Interviewer: The target is sporulation-control protein spo0M from Bacillales: MILRKYMSLLGVGSATIDLILPKETYYPGEFIEGIFMIKGGTVDQQIKRIECDLVMTDLTNGNEKVIDTTTILTSKLIQSEESDQLTFTFKLADYIPTSSDERSYRFKTRLTFNEGVESKDQDIIQIISK

The starting antibody Fv, numbered sequentially along each chain, is: VH: QLQLQESGPGLVKPSETLTLTCTVSGGSVSGSLDLWVWIRQPPGKGLEWIGHIFNKESTNYNPSLKSRVTVSVDTSKNQFSLKLNSVAATDTALYYCARNDISLAFGAFDIWGQGTLVTVSS VL: QSALTQPASVSGSPGQSITISCTGTSSNVGRPNSVSWYQQHPGKAPELMIYKVSERASGVSDRFSGSKSGNTASLTISGLQAEDEADYYCSSVDGNVRLVFGGGTKLTVL

Backbone model:
């Protein structure tokens, strides 16, 4: 059993991904725009895809539901300690319910590379009516 | 009010390295939503994006220049810099530094320096 | 270096409307919110006029408007004035945050 591979599967020493959004508040039907920041880990890694879920949480019971997902297919090599950037766009559904004391929204990303997967909960966004 | 000022040599010999510095005043080079950008304009010609740095460490370069260019940040001096190696006459241009506030849009350069002319000549 | 395609020059008389086109690809101009426009007077730095295809930068007259159809963006200047005589550049960004400019358009006010 390879301890370093176990540590990598737990996110130790693997590349990381952050979503940077220039605002926190959006309307139904809007394109959300941002940038993915990818930081290389302790070794070079071949990225296969980035998946980004919009997750709704029912705050009255803690249940989560994936509302929609966007996927970026890539064969980018990220070198150890390298920082890189990709554009992010996500179309909110026209009918999406607004945020409330009972309902919150966040993005959750999965960075898939040849020998592992890294997952990260991103910042909460607010969906408001016009 | 955020302002940018280019500085560096006006004349560089062929095959040498051009180094330009942009001093940021009225704001911080460490802003988390800022792309710090270098753009050039050869005499009588159009604008060309050279490259940028985001979040102090994430760089992106024009593919035609990538092998010769480095952009970096010095937070202690509130500056960012351009190095262009192995210059030739075709690198003669007016060099601008600029800011892209990504809360506006990607590729929206809302603050520009006044530009500095660099001539590559023997 | 691949540039966005703009006409080399356009002209108009005071009070008229003119339009400057900017054609790219589905990977840049065709992407949502990916187009900006700049005005450059002789001897001066460029100035941001339009971003996100159609949003006016702060202090820009409502005589300037932007639009897009497919992979072609347009800058329209209505009520043309002598001070509008300048060079105009479009720019766009691709999915890797790479920037490209158009070749520029010289506007002459007759």
């Amino acid at each position: 059993m390879i301890l370093r591979k176990y540590m990598s599967l737990l996110g130790v020493g693997s590349a990381t991904i952050d979503l940077i959004l220039p605002k926190e508040t959006y309307y139904p039907g809007e394109f959300i725009e941002g940038i993915f920041m990818i930081k290389g880990g302790t070794v070079d890694q071949q990225i296969k895809r980035i998946e980004c879920d919009l997750v709704m949480t029912d705050l009255t019971n803690g249940n989560e539901k994936v509302i929609d997902t966007t996927t970026i297919l890539t064969s980018k090599l990220i070198q150890s300690e390298e920082s890189d950037q990709l554009t992010f766009t996500f179309k909110l559904a026209d009918y999406i319910p607004t945020s409330s004391d009972e309902r919150s929204y966040r993005f959750k990303t999965r960075l898939t590379f040849n020998e592992g997967v890294e997952s990260k909960d991103q910042d909460i966004i607010q969906i408001i009516s016009k | 009010q955020l302002q940018l000022q280019e500085s560096g040599p006006g004349l560089v010999k062929p095959s040498e390295t051009l180094t330009l510095t942009c001093t940021v005043s009225g704001g911080s080079v460490s802003g988390s939503l800022d792309l710090w950008v270098w753009i050039r304009q050869p005499p009588g010609k159009g604008l060309e994006w050279i490259g940028h740095i985001f979040n102090k460490e994430s760089t992106n370069y024009n593919p035609s220049l990538k092998s010769r260019v480095t952009v970096s940040v010095d937070t202690s001096k509130n500056q960012f810099s351009l190095k262009l190696n192995s210059v030739a006459a075709t690198d003669t241009a007016l060099y601008y530094c600029a800011r892209n506030d990504i809360s506006l849009a990607f590729g929206a350069f809302d603050i520009w320096g006044q530009g500095t002319l660099v001539t590559v000549s023997s | 270096q691949s540039a966005l395609t703009q006409p080399a020059s356009v002209s108009g008389s005071p009070g008229q409307s003119i339009t400057i086109s900017c054609t790219g690809t589905s990977s840049n101009v065709g992407r949502p919110n990916s187009v900006s426009w700049y005005q450059q007077h002789p001897g001066k730095a460029p100035e941001l006029m339009i971003y996100k295809v159609s949003e006016r930068a702060s202090g820009v007259s409502d005589r300037f408007s932007g639009s897009k159809s497919g992979n072609t963006a347009s800058l329209t200047i209505s009520g043309l004035q002598a001070e509008d005589e300048a060079d105009y550049y479009c720019s766009s960004v691709d999915g890797n945050v790479r920037l490209v400019f158009g070749g520029g358009t010289k506007l002459t006010v007759l």

All structures and binding outcomes discussed here are computed, not measured.

What does VL G95A do?

Designer: Its predicted effect is negative, so the starting design remains the parent sequence. VL Gly95, in CDR-L3, hydrogen-bonds through its backbone to target Thr87. Alanine keeps those bonds, so the contacts don't explain the loss. The loop may prefer a backbone shape that glycine adopts more easily.

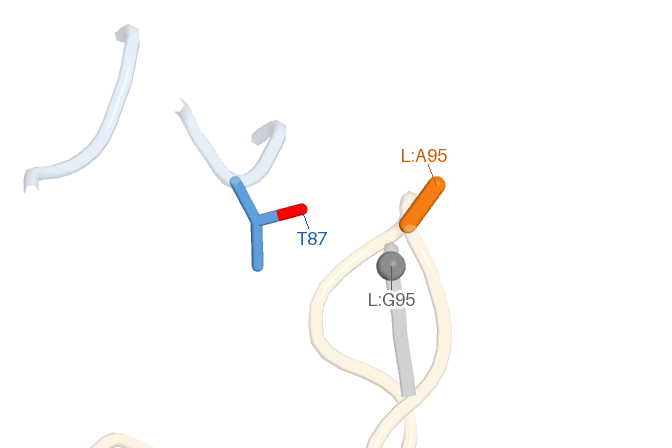
VL G95A beside target Thr87, with the old side chain gray, the new one orange and the target blue. Dashes in these pictures mark polar contacts in a single prediction; the discussion ignores those that don't recur across predictions.

Interviewer: What about VH D34Y, in CDR-H1?

Designer: The predicted effect is neutral, and the change is not kept. Neither the small, acidic aspartate nor the large, aromatic tyrosine makes lasting contact with the target, which probably explains the indifference.

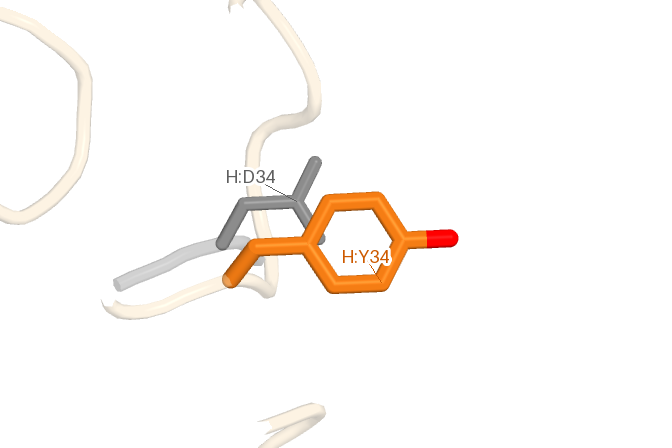
VH D34Y, with no target residue near enough to show.

Interviewer: And VH I102F, in CDR-H3?

Designer: Here the predicted effect is positive. VH Ile102 only grazes target Pro22 and Ile35, whereas phenylalanine lies against target Ile20, Leu21, Pro22, Gly34 and Ile35. The broad ring seems to cover more of this nonpolar patch, where glycine's lack of a side chain may allow a close approach. This variant becomes the parent sequence.

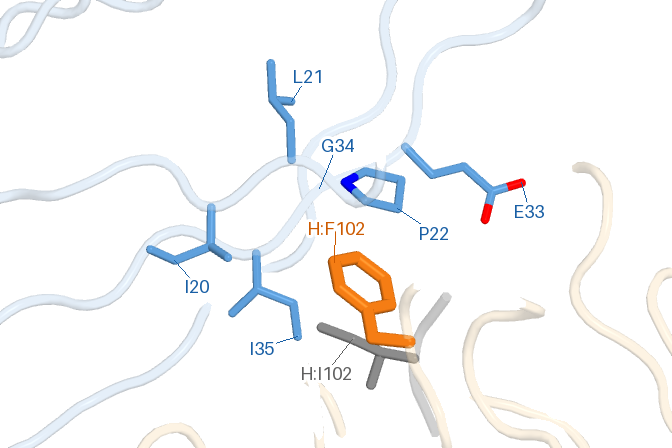
VH I102F with target Ile20, Leu21, Pro22, Glu33, Gly34 and Ile35.

Interviewer: How does VH N55M fare?

Designer: It has a strongly negative predicted effect and is dropped. VH Asn55, in CDR-H2, rests against target Met37. Methionine might seem a natural partner there, but the variant cannot be placed reliably on the target, so there are no new contacts to explain the result.

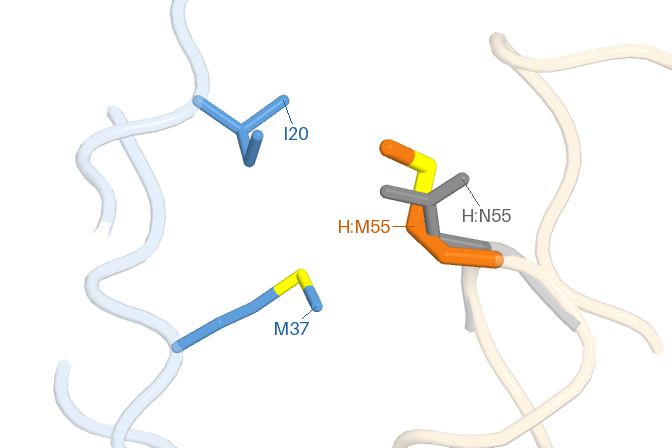
VH N55M overlaid on the parent's pose, near target Ile20 and Met37.

Interviewer: What happens with VL P32V?

Designer: The predicted effect is again strongly negative, and the parent sequence stays. VL Pro32, in CDR-L1, sits against the ring of target Phe31. Valine is also nonpolar but lacks proline's constraint on the backbone, so loop shape may matter. With no dependable model of this complex, that remains an inference.

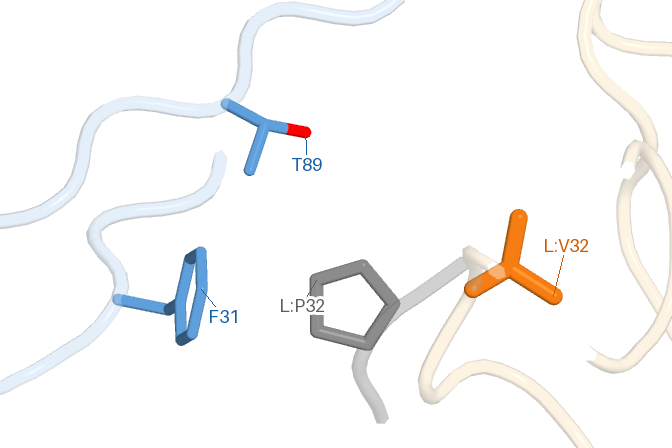
VL P32V overlaid on the parent's pose, near target Phe31 and Thr89.

Interviewer: What comes of VH S32R + VH S103R?

Designer: Together they have a positive predicted effect, and both enter the parent sequence. In CDR-H1, VH Ser32 has no stable contact, while arginine brushes target Ile20 and Leu21. In CDR-H3, VH position 103 only skims target Pro22, before and after. Such light contacts don't explain the gain, and neither change can be credited alone.

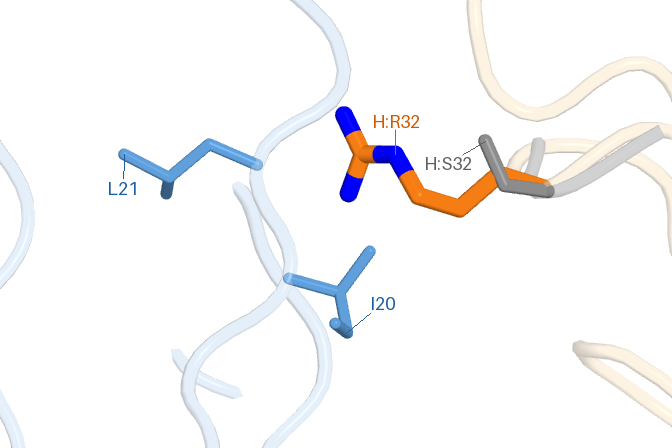
VH S32R beside target Ile20 and Leu21.

Interviewer: Suppose VH F102I now restores the isoleucine?

Designer: That comes out neutral in the prediction. VH Phe102 contacts target Leu21, Pro22, Gly34 and Ile35, and isoleucine retains only Pro22. Meanwhile, VH Asn60 gains a hydrogen bond to target Gln85, and VH Phe106 gains packing against target Glu33 and Gly34, which may compensate. The ring's advantage apparently depends on the surrounding sequence. The parent keeps phenylalanine.

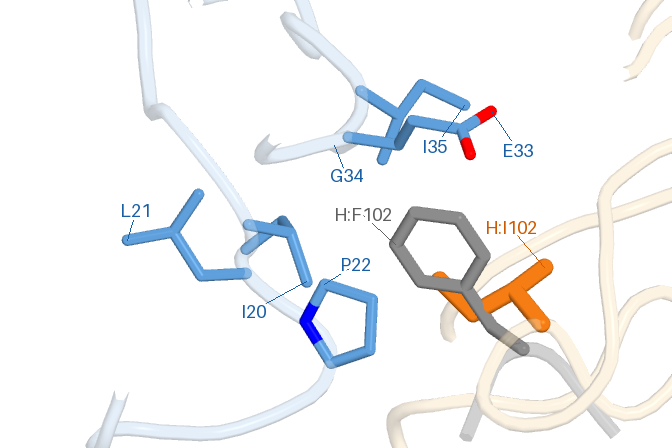
VH F102I with target Ile20, Leu21, Pro22, Glu33, Gly34 and Ile35.

Interviewer: How about VH R32I + VL R31L?

Designer: The pair's predicted effect is strongly negative, so both arginines stay. VH Arg32 lightly touches target Ile20 and Leu21, and VL Arg31, in CDR-L1, hydrogen-bonds to target Thr87. The replacements remove positive charge, and leucine's side chain cannot form that bond. Either change could be responsible, and the variant has no trustworthy pose to inspect.

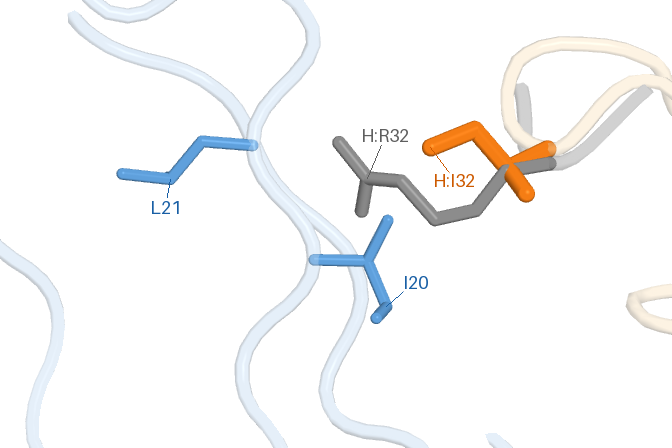
VH R32I overlaid on the parent's pose, near target Ile20 and Leu21.

Interviewer: What does VH N55M do in the current parent sequence?

Designer: This time its predicted effect is neutral, and asparagine stays. Methionine keeps the contact with target Met37 and reaches target Ile20, while VH Thr59 loses a backbone hydrogen bond to target Ser83. The parent has acquired VH Arg32 and VH Arg103 since the earlier variant, so that pair may make methionine tolerable, though the contacts don't show how.

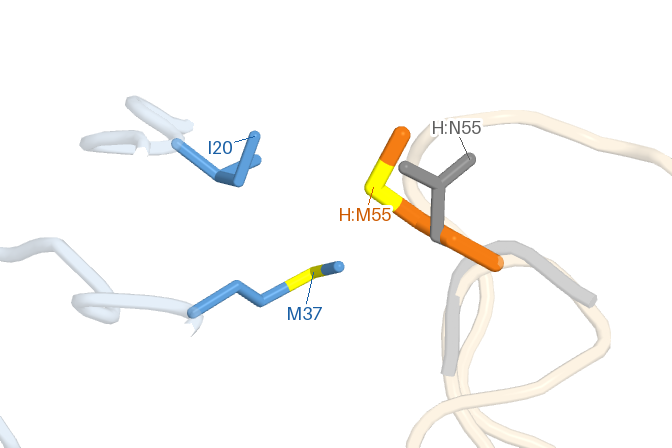
VH N55M beside target Ile20 and Met37.

Interviewer: And VH S58D + VH T59Y, also in CDR-H2?

Designer: A strongly negative effect is predicted, and neither is kept. VH Ser58 hydrogen-bonds to target Gln85 through backbone and side chain. Aspartate loses those bonds, though it still touches target Met37 and adds a salt bridge to target Lys39. Tyrosine gives up VH Thr59's backbone bond to target Ser83 and merely grazes target Gln85. The salt bridge seems a poor trade for that network, but the two changes can't be judged separately.

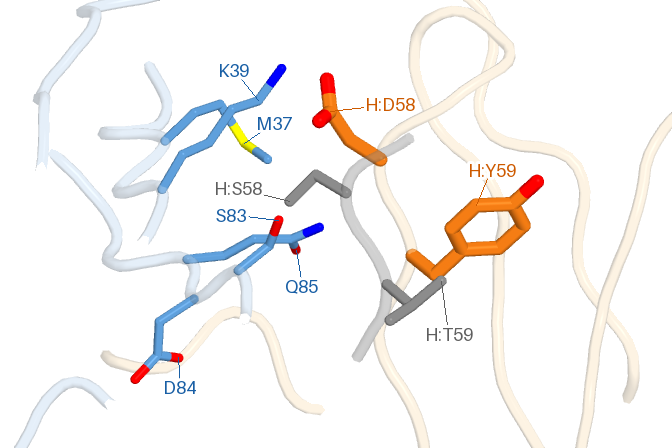
VH S58D + VH T59Y with target Met37, Lys39, Ser83, Asp84 and Gln85.

Interviewer: What about VH T59S alone?

Designer: The predicted effect is neutral, leaving the parent as it is. Serine also loses the backbone bond to target Ser83, making only faint contact with that residue and target Gln85. This suggests that the bond is dispensable, and that the previous variant suffers more from the aspartate or from tyrosine's bulk.

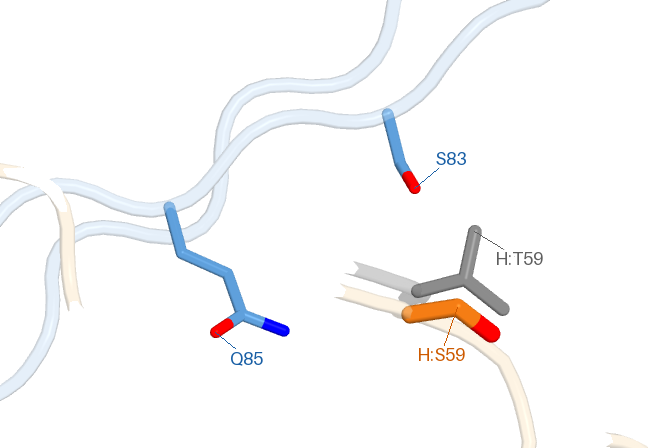
VH T59S beside target Ser83 and Gln85.

Interviewer: How does VL N33F compare, in CDR-L1?

Designer: It is predicted to be neutral and is not carried forward. VL Asn33 both touches and hydrogen-bonds to target Glu33. Phenylalanine cannot make that bond, but lies against target Phe31 as well as Glu33, so added packing may balance the lost polar contact.

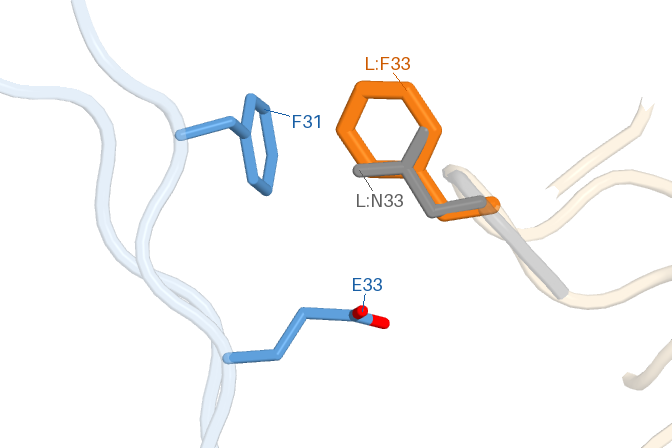
VL N33F beside target Phe31 and Glu33.

Interviewer: And VL V97A, in CDR-L3?

Designer: Again the predicted effect is neutral, so valine stays. VL Val97 nestles against target Ile35, Gln85, Leu86 and Thr87, while the shorter alanine reaches only Gln85. The extra packing apparently contributes little, so a well-connected residue need not be an essential one.

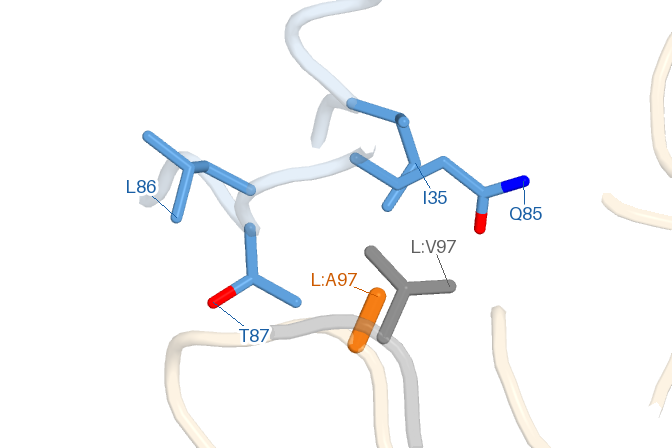
VL V97A with target Ile35, Gln85, Leu86 and Thr87.

Interviewer: What does VH F106L do, in CDR-H3?

Designer: Its predicted effect is positive, and it is kept. VH Phe106 contacts target Ile35 and Thr87, and leucine retains only Ile35. Elsewhere, VH Asn60 gains a hydrogen bond to target Gln85, and VL Asn33 loses its bond to target Glu33. A smaller nonpolar side chain may let the loops settle better. The VH Asn60 bond also appears in the neutral VH F102I variant, so it may not be the whole explanation.

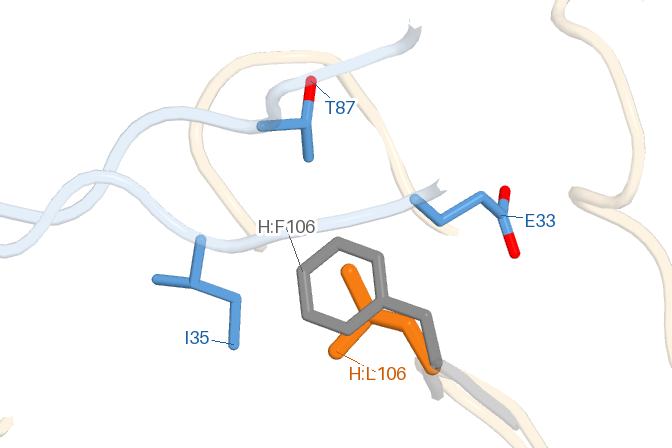
VH F106L with target Glu33, Ile35 and Thr87.

Interviewer: Which design ranks best overall?

Designer: The one carrying VH S32R + VH I102F + VH S103R + VH F106L. Its predicted effect relative to the start is strongly positive, and its interface is modelled with confidence.

Its sequence is: VH: QLQLQESGPGLVKPSETLTLTCTVSGGSVSGRLDLWVWIRQPPGKGLEWIGHIFNKESTNYNPSLKSRVTVSVDTSKNQFSLKLNSVAATDTALYYCARNDFRLALGAFDIWGQGTLVTVSS VL: QSALTQPASVSGSPGQSITISCTGTSSNVGRPNSVSWYQQHPGKAPELMIYKVSERASGVSDRFSGSKSGNTASLTISGLQAEDEADYYCSSVDGNVRLVFGGGTKLTVL

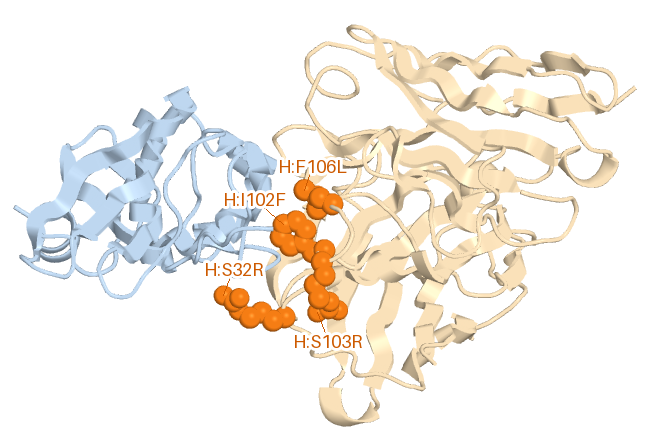
The whole final complex, with the target pale blue, the binder pale orange and side chains that differ from the start as orange spheres.

Interviewer: So what does this target want from a binder?

Designer: The predictions favor nonpolar side chains over target Ile20, Pro22, Gly34, Ile35 and Met37. VH Leu33, Phe54, Phe102 and Leu106 share that surface. Fit seems to matter more than size: leucine outranks phenylalanine at VH 106, while the ring at VH 102 helps in one background and is neutral in another. Arginines at VH 32 and 103 are favored as a pair.

Around that patch, the modelled contacts are largely polar. VH His52, Ser58 and Asn60 hydrogen-bond to target Gln85, VH Glu57 pairs with target Lys39, VL Arg31 and Gly95 bond to target Thr87, and VL Asn96 bonds to target Lys76.

The predictions favor keeping glycine at VL 95 and proline at VL 32, against target Phe31. They argue against making VH Arg32 and VL Arg31 nonpolar together, or combining aspartate at VH 58 with tyrosine at VH 59, and methionine at VH 55 is neutral at best. VH 34, VH 59, VL 33 and VL 97 each tolerate the single change tried, without predicted gain.